Client: My target is a VOC domain-containing protein from Phyllobacteriaceae, with this sequence: MHIQFAELPVFDQDRAKAFYTRHFACKVTADEKMGDSGWRWIELKFPDAVTNLHFVRRADDTPGAEPVLVLVDDDVEATIAALKAGGVEIITEPQEAPWQPGRTVAEFRDSEGNRMVIGSQ

The starting design is an 89-residue minibinder: SLSVEELEDEVLMRLGMILGNPRAAKELHQLLVPFEDPTRRDIEEVFREVASKYGLGSGEEAWEVFWEAFERDAREPFRAYKRALAARR

Predicted complex (target, then binder):
């Protein structure tokens, strides 16, 4: 059993698509025009992931106070350094999780204002 | 209030979530649109045709799972779309 896709709230589908393909090397696994409104069915896949990221329409203008998703990465410090160099807002610099010794966690803000967590195994 | 186009998008996105396949969702919706208010039987026939075409499960268990999800998540959005479409005409 696995999650087929996780939902990511998005205001601008093209901006979000560019953000995740640029900064995370995501592949576009679906990009389908659905109806005449212009909203598309978009799915992205992180390298080696089973679960796709699926864009849903974000209705709430409030900046995200809660993490939207938690990503797992082999080298959180290197990834955060690359995101920072690419102009991405880092909410929390890499640090050891006090509740989970040996796990490095960090937080960044995506192009849509979502709070995103990234953590080591 | 949502436009006719936004109501149709809502139906299509919900069908996409139910079927896990955006192209199957578009075809299912397209086949249902000619009905003013499709019956369970009408929807079953359309579902089985589309599920078979797109390589989805189309047996009795797959139909029952789809029907429960359709009733819960898509039937009222579809009816809302049809009402908005009729009012525009």
């Amino acid at each position: 059993m696995h999650i087929q896709f996780a939902e990511l709230p998005v205001f601008d589908q093209d901006r979000a698509k560019a953000f995740y393909t640029r900064h995370f090397a995501c592949k576009v696994t679906a990009d389908e025009k659905m109806g005449d409104s212009g909203w598309r069915w978009i799915e992205l896949k992180f390298p080696d992931a089973v679960t796709n990221l699926h864009f849903v329409r974000r209705a709430d203008d409030t900046p995200g106070a809660e993490p939207v998703l938690v990503l797992v990465d082999d080298d959180v410090e290197a990834t955060i350094a690359a995101l920072k160099a690419g102009g991405v807002e880092i909410i929390t610099e890499p640090q050891e999780a006090p509740w989970q010794p040996g796990r490095t966690v960090a937080e960044f803000r995506d192009s849509e204002g979502n709070r995103m967590v990234i953590g080591s195994q | 209030s949502l436009s006719v186009e936004e109501l149709e998008d809502e139906v299509l996105m919900r069908l996409g979530m139910i079927l896990g396949n955006p192209r199957a969702a578009k075809e299912l919706h397209q086949l249902l649109v000619p009905f003013e208010d499709p019956t369970r039987r009408d929807i079953e026939e359309v579902f089985r045709e589309v599920a078979s075409k797109y390589g989805l499960g189309s047996g009795e268990e797959a139909w029952e799972v789809f029907w429960e999800a359709f009733e819960r998540d898509a039937r009222e959005p579809f009816r809302a779309y049809k009402r908005a479409l009729a009012a525009r005409r």

How does it sit?

Consultant: Every structure and outcome here is a model's prediction, with no experiment behind it. The binder's first two helices lie against a target loop carrying Met34, Asp36, Ser37 and Trp39, and against strands carrying Glu7, Glu32, Trp41 and Arg57. Between those helices, the backbone of binder Gly20 hydrogen-bonds to target Gln4.

Client: The first candidate has Leu12Met and Gly16Glu in helix 1. Leu12 rests on target Met34, and Gly16 grazes target Trp41.

Consultant: The pair is expected to reduce affinity, and no reliable pose emerges. Glutamate may crowd the tryptophan, or flexible methionine may fit less well than leucine. Neither swap is adopted.

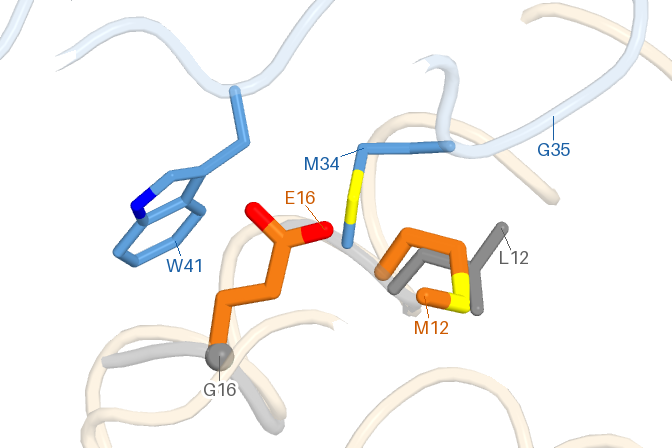
Leu12Met and Gly16Glu overlaid on the earlier pose near target Met34 and Trp41, with old side chains gray, new ones orange and target residues blue. Here and below, any dashes link polar atoms that lie close in one sampled model; some don't hold up in repeat predictions, and the text doesn't count them.

Client: What about Asp9Ala with Lys26Arg? Asp9 hydrogen-bonds to target Ser37 and pairs with Arg57. Lys26, in helix 2, engages the target's Glu32, Met34 and Lys33 backbone.

Consultant: The modelled interface improves, making this the running best. Arg26 keeps lysine's contacts, while Ala9 only brushes the target loop. Binder Glu5 now also reaches target Asp36, and binder Met13 reaches target Met34. Closer packing may outweigh the lost polar bonds, though neither swap can be credited alone.

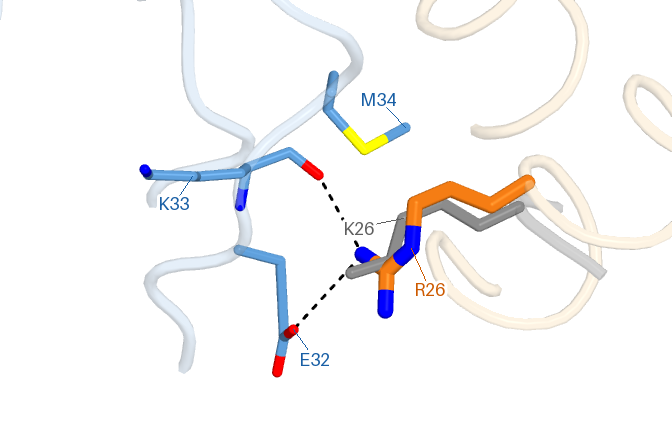
Lys26Arg beside target Glu32, Lys33 and Met34.

Client: Next come Glu5Gln, Ala9Gln, Arg23Glu and Arg26Tyr. Glu5 and Ala9 lie against the target loop, and both arginines form salt bridges with target Glu32.

Consultant: Predicted affinity falls sharply, with no dependable pose. Glu32 loses both positive partners and gains a negative neighbour, a plausible cause, although the glutamines may contribute.

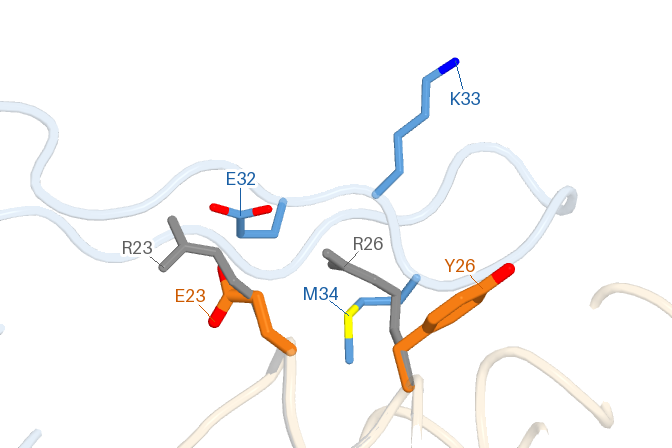
Arg26Tyr and Arg23Glu overlaid on the earlier pose near target Glu32, Lys33 and Met34.

Client: And Glu8Lys alone? Glu8, in helix 1, sits near target Asp36, another negative charge.

Consultant: The modelled interface deteriorates badly, and the binder finds no convincing placement. Opposite charges ought to attract, so the contacts leave this unexplained.

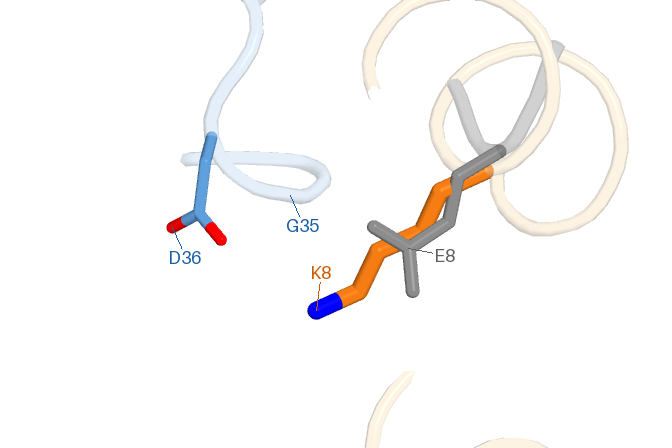
Glu8Lys near target Gly35 and Asp36.

Client: How about Met17Lys? Met17, late in helix 1, lies against target Phe5, Glu7 and Trp41.

Consultant: That swap is expected to enhance affinity and joins the running best. Lys17 trades the packing for a salt bridge with target Glu7, and binder Gly20 recovers its hydrogen bond to target Gln4. An acidic side chain is probably better accommodated beside an ammonium group than beside methionine.

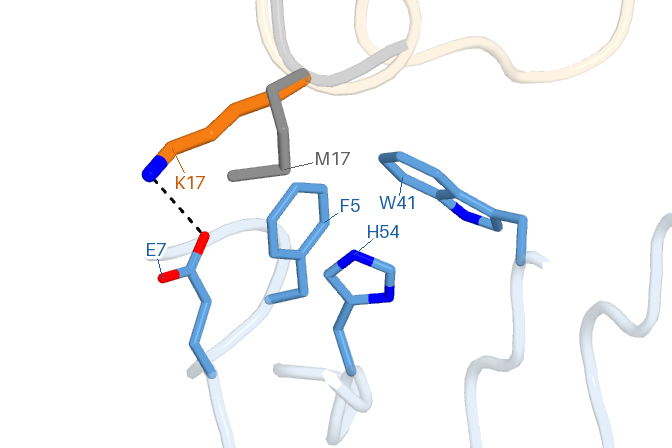
Met17Lys among target Phe5, Glu7, Trp41 and His54.

Client: Take Pro22Gln. Pro22, at the start of helix 2, nestles against target Glu32, Met34 and Trp41.

Consultant: Here the model predicts a large loss of affinity and offers no trustworthy pose. Proline's compact ring likely suits this largely nonpolar niche and helps start the helix. A flexible, polar side chain would do both jobs less well.

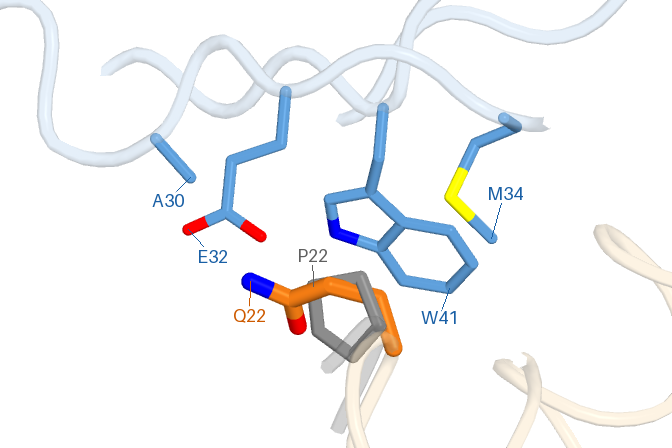
Pro22Gln near target Glu32, Met34 and Trp41.

Client: Suppose we combine Glu5Lys, Glu6Phe, Lys17Arg and Pro22Arg. Glu5 touches target Asp36 and Ser37, Glu6 skims Ser37, Lys17 pairs with target Glu7, and Pro22 fills that niche.

Consultant: The modelled interface deteriorates severely, leaving the pose uncertain. Losing proline could be enough, given Pro22Gln, so this says little about the other swaps.

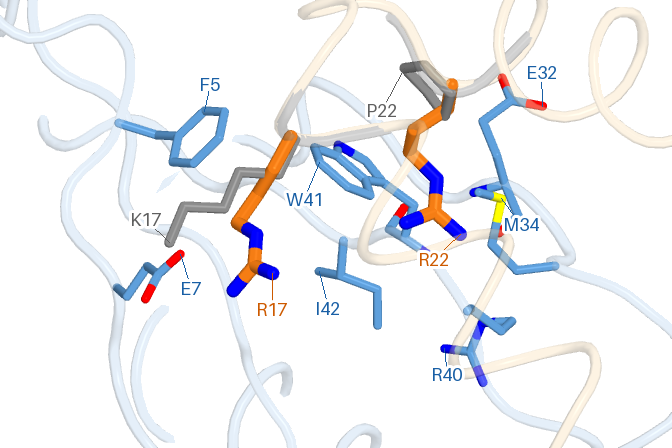
Pro22Arg and Lys17Arg overlaid on the earlier pose near target Glu7, Glu32, Met34 and Trp41.

Client: Another candidate has Ala9Asp, Met13Gly, Arg26Lys and Trp67Tyr. Ala9 brushes the target loop, Met13 sits against target Met34, Trp39 and Trp41, and Arg26 pairs with target Glu32. Trp67, in helix 4, has no lasting target contact.

Consultant: Affinity is expected to drop steeply. Asp9 regains target Ser37 and Arg57, Lys26 lacks the Glu32 bridge, and Tyr67 stays off the interface. Gly13 merely grazes target Trp41. Since Asp9 and Lys26 were in the starting design, I chiefly suspect glycine, which empties a hydrophobic site and tends to weaken helices.

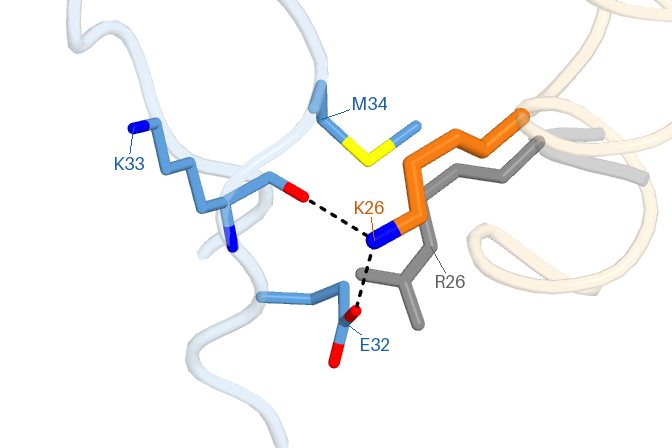
Arg26Lys beside target Glu32, Lys33 and Met34.

Client: What does Met13Arg do at that same site among the target's methionine and tryptophans?

Consultant: Computed affinity is far lower, and no clear pose remains. Arginine has the length, but burying its charge is probably costly. Together with the glycine candidate, this suggests the site needs nonpolar bulk.

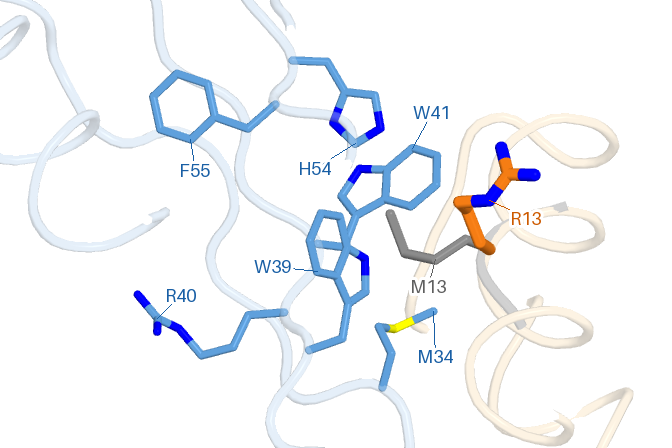
Met13Arg near target Met34, Trp39 and Trp41.

Client: And Leu12His, where leucine leans on target Met34?

Consultant: This greatly worsens the modelled interface, and the binder has no settled position. A flat, polar ring presumably covers methionine less well than leucine's branched hydrocarbon.

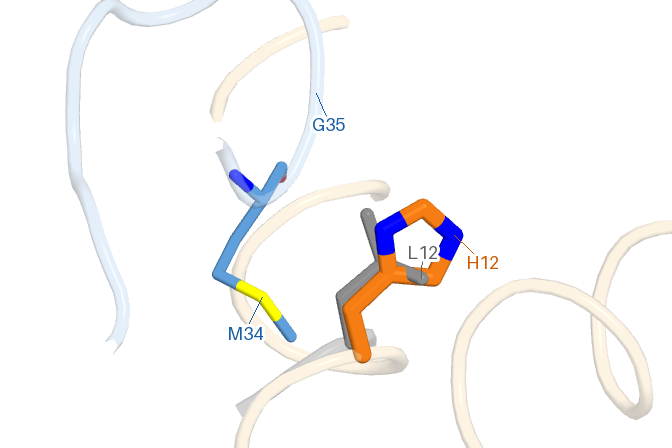
Leu12His beside target Met34 and Gly35.

Client: Consider Glu8Phe, again replacing the acid near target Asp36.

Consultant: A large reduction in affinity is expected. Phe8 settles against target Gly35, while binder Arg26 loses touch with target Met34. The bulky ring may disturb how the loop sits. As with lysine, removing the like charge is not sufficient.

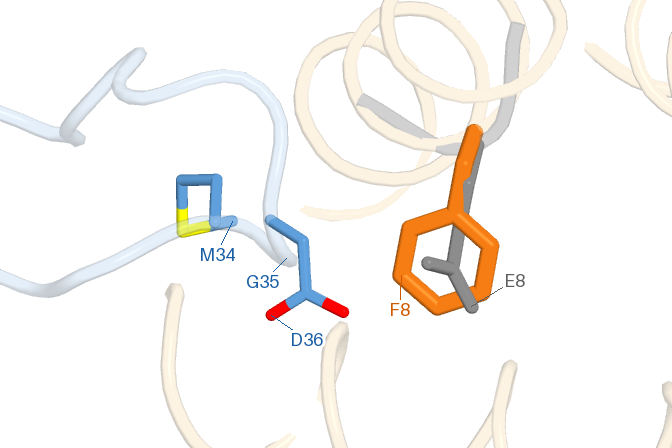
Glu8Phe near target Met34, Gly35 and Asp36.

Client: What of Glu8Gln with Ala9Glu? Glu8 still faces target Asp36, and Ala9 lightly touches target Met34, Ser37 and Trp39.

Consultant: Together they improve the modelled interface and enter the running best. Gln8 hydrogen-bonds to the target's Asp36 backbone. Glu9 lies against target Ser37 and Trp39, hydrogen-bonds to the serine and forms a salt bridge with Arg57. Glutamine may ease repulsion without changing size, while glutamate adds reach, but their shares are unknown.

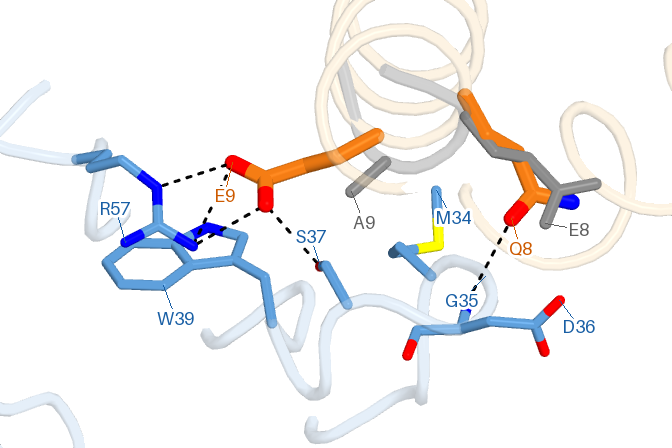
Ala9Glu and Glu8Gln near target Asp36, Ser37, Trp39 and Arg57.

Client: Now Lys82Met, in helix 4, where lysine makes no regular contact with the target.

Consultant: Predicted affinity is essentially unchanged. Methionine also stays clear of the target, which likely explains it. The running best keeps Lys82.

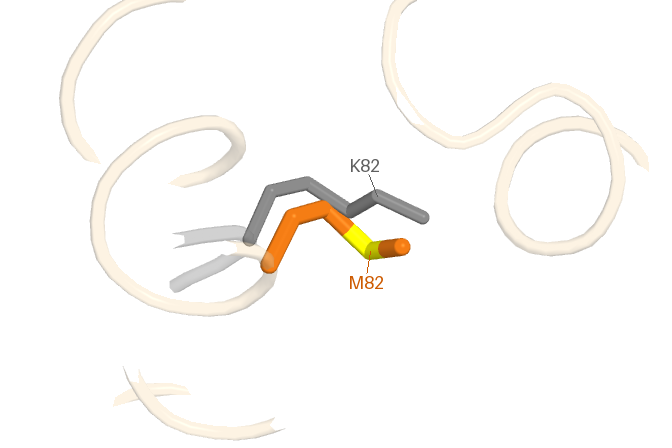
Lys82Met, with no target residue near enough to show.

Client: Then there are Glu9Asn, Arg26Lys, Pro34Ala and Glu45Ser. Glu9 engages target Ser37, Trp39 and Arg57, and Arg26 engages target Glu32, Lys33 and Met34. Binder Pro34 and Glu45, in helices 2 and 3, lie off the interface.

Consultant: The set is expected to enhance affinity and becomes the running best. Asn9 hydrogen-bonds to the target's Met34 and Trp39 backbone and to Ser37 and Arg57, while still nestling against Ser37 and Trp39. Lys26 keeps arginine's contacts, binder Ala34 and Ser45 make no steady ones, and Gln8 loses its hydrogen bond. An amide both donates and accepts hydrogen bonds, so Asn9 plausibly anchors the loop, though this candidate does not isolate it.

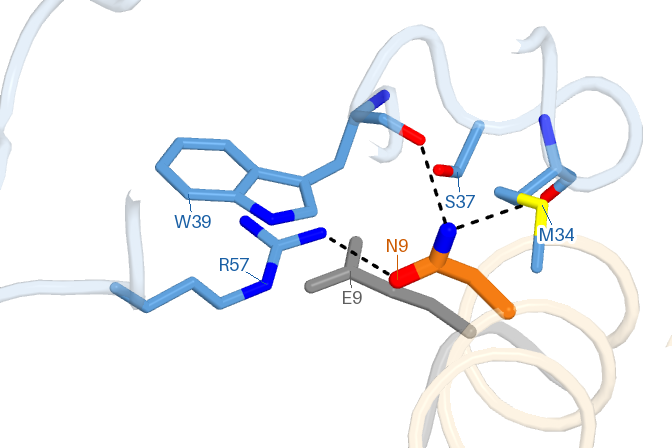
Glu9Asn among target Met34, Ser37, Trp39 and Arg57.

Client: How do Asn9Leu and Arg23Tyr fare? Asn9 holds that network, and Arg23 both lies against and pairs with target Glu32.

Consultant: The modelled interface deteriorates. Leu9 and Tyr23 keep the packing but lose the polar bonds. Binder Pro22 slips off target Glu32, although Gln8 regains its bond to target Asp36. Packing alone seems a poor substitute at one or both positions.

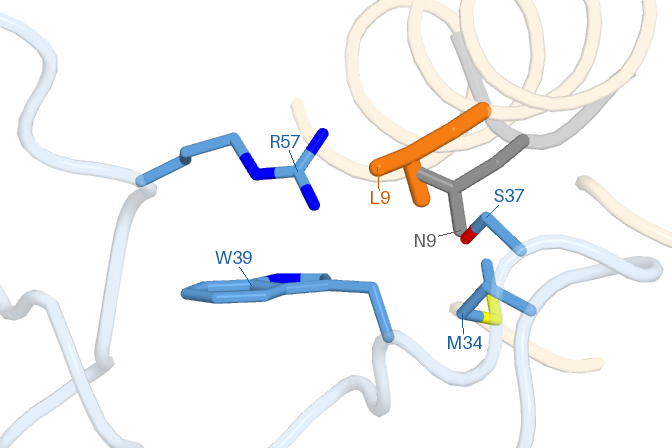
Asn9Leu among target Met34, Ser37, Trp39 and Arg57.

Client: And Asn9Val with Leu12Asn? Asn9 bonds to the target's loop and Arg57, and Leu12 covers target Met34.

Consultant: These are expected to reduce affinity. Val9 touches target Gly35 and Trp39 without hydrogen bonds. Asn12 still contacts target Met34 and bonds to its backbone. Binder Gln8 again bonds to target Asp36, and Lys26 lies closer against target Glu32. Those gains apparently cannot offset losing Asn9's network, Leu12's nonpolar surface, or both.

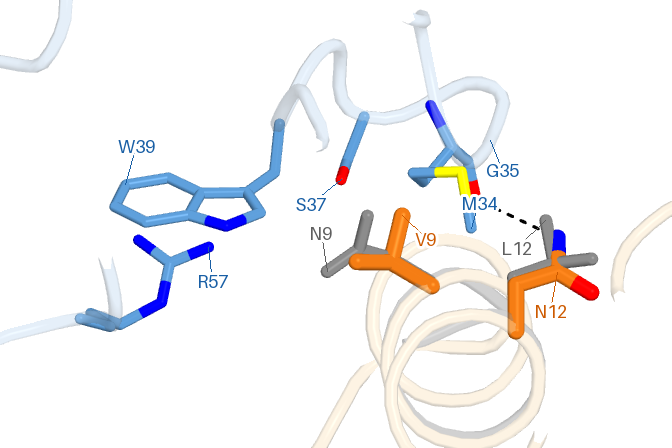
Asn9Val and Leu12Asn near target Met34, Gly35, Ser37, Trp39 and Arg57.

Client: Which design comes out best overall?

Consultant: The one carrying Glu8Gln, Asp9Asn, Met17Lys, Pro34Ala and Glu45Ser relative to the start. Its modelled interface is much improved, and its pose is predicted with confidence. Here is its sequence: SLSVEELQNEVLMRLGKILGNPRAAKELHQLLVAFEDPTRRDIESVFREVASKYGLGSGEEAWEVFWEAFERDAREPFRAYKRALAARR

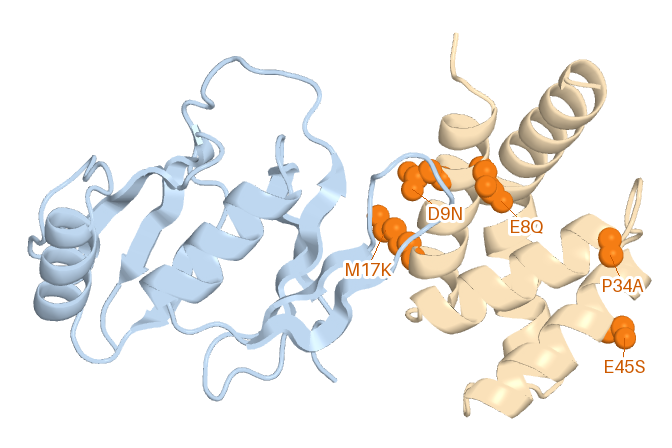
The final complex, with the target pale blue, the binder pale orange and side chains that differ from the start as orange spheres.

Client: So what does this target want from a binder?

Consultant: The predictions favor a nonpolar centre, with binder Leu12, Met13 and Pro22 covering the patch formed by target Met34, Trp39 and Trp41. Around it, they favor matched polar groups: asparagine at binder position 9 for the target's loop and Arg57, lysine at 17 for target Glu7, and positive side chains at 23 and 26 for target Glu32, with either lysine or arginine serving at 26. Binder Glu5 rests on the loop, and Gly20 holds target Gln4. At binder position 8 they lean toward glutamine, though it was never tested alone.

They argue against lysine or phenylalanine at 8 and against polar or charged replacements at 12, 13 and 22. More tentatively, since the evidence comes from combined swaps, they disfavor glycine at 13, trading Asn9 for a hydrocarbon side chain, and removing the positive charges beside target Glu32.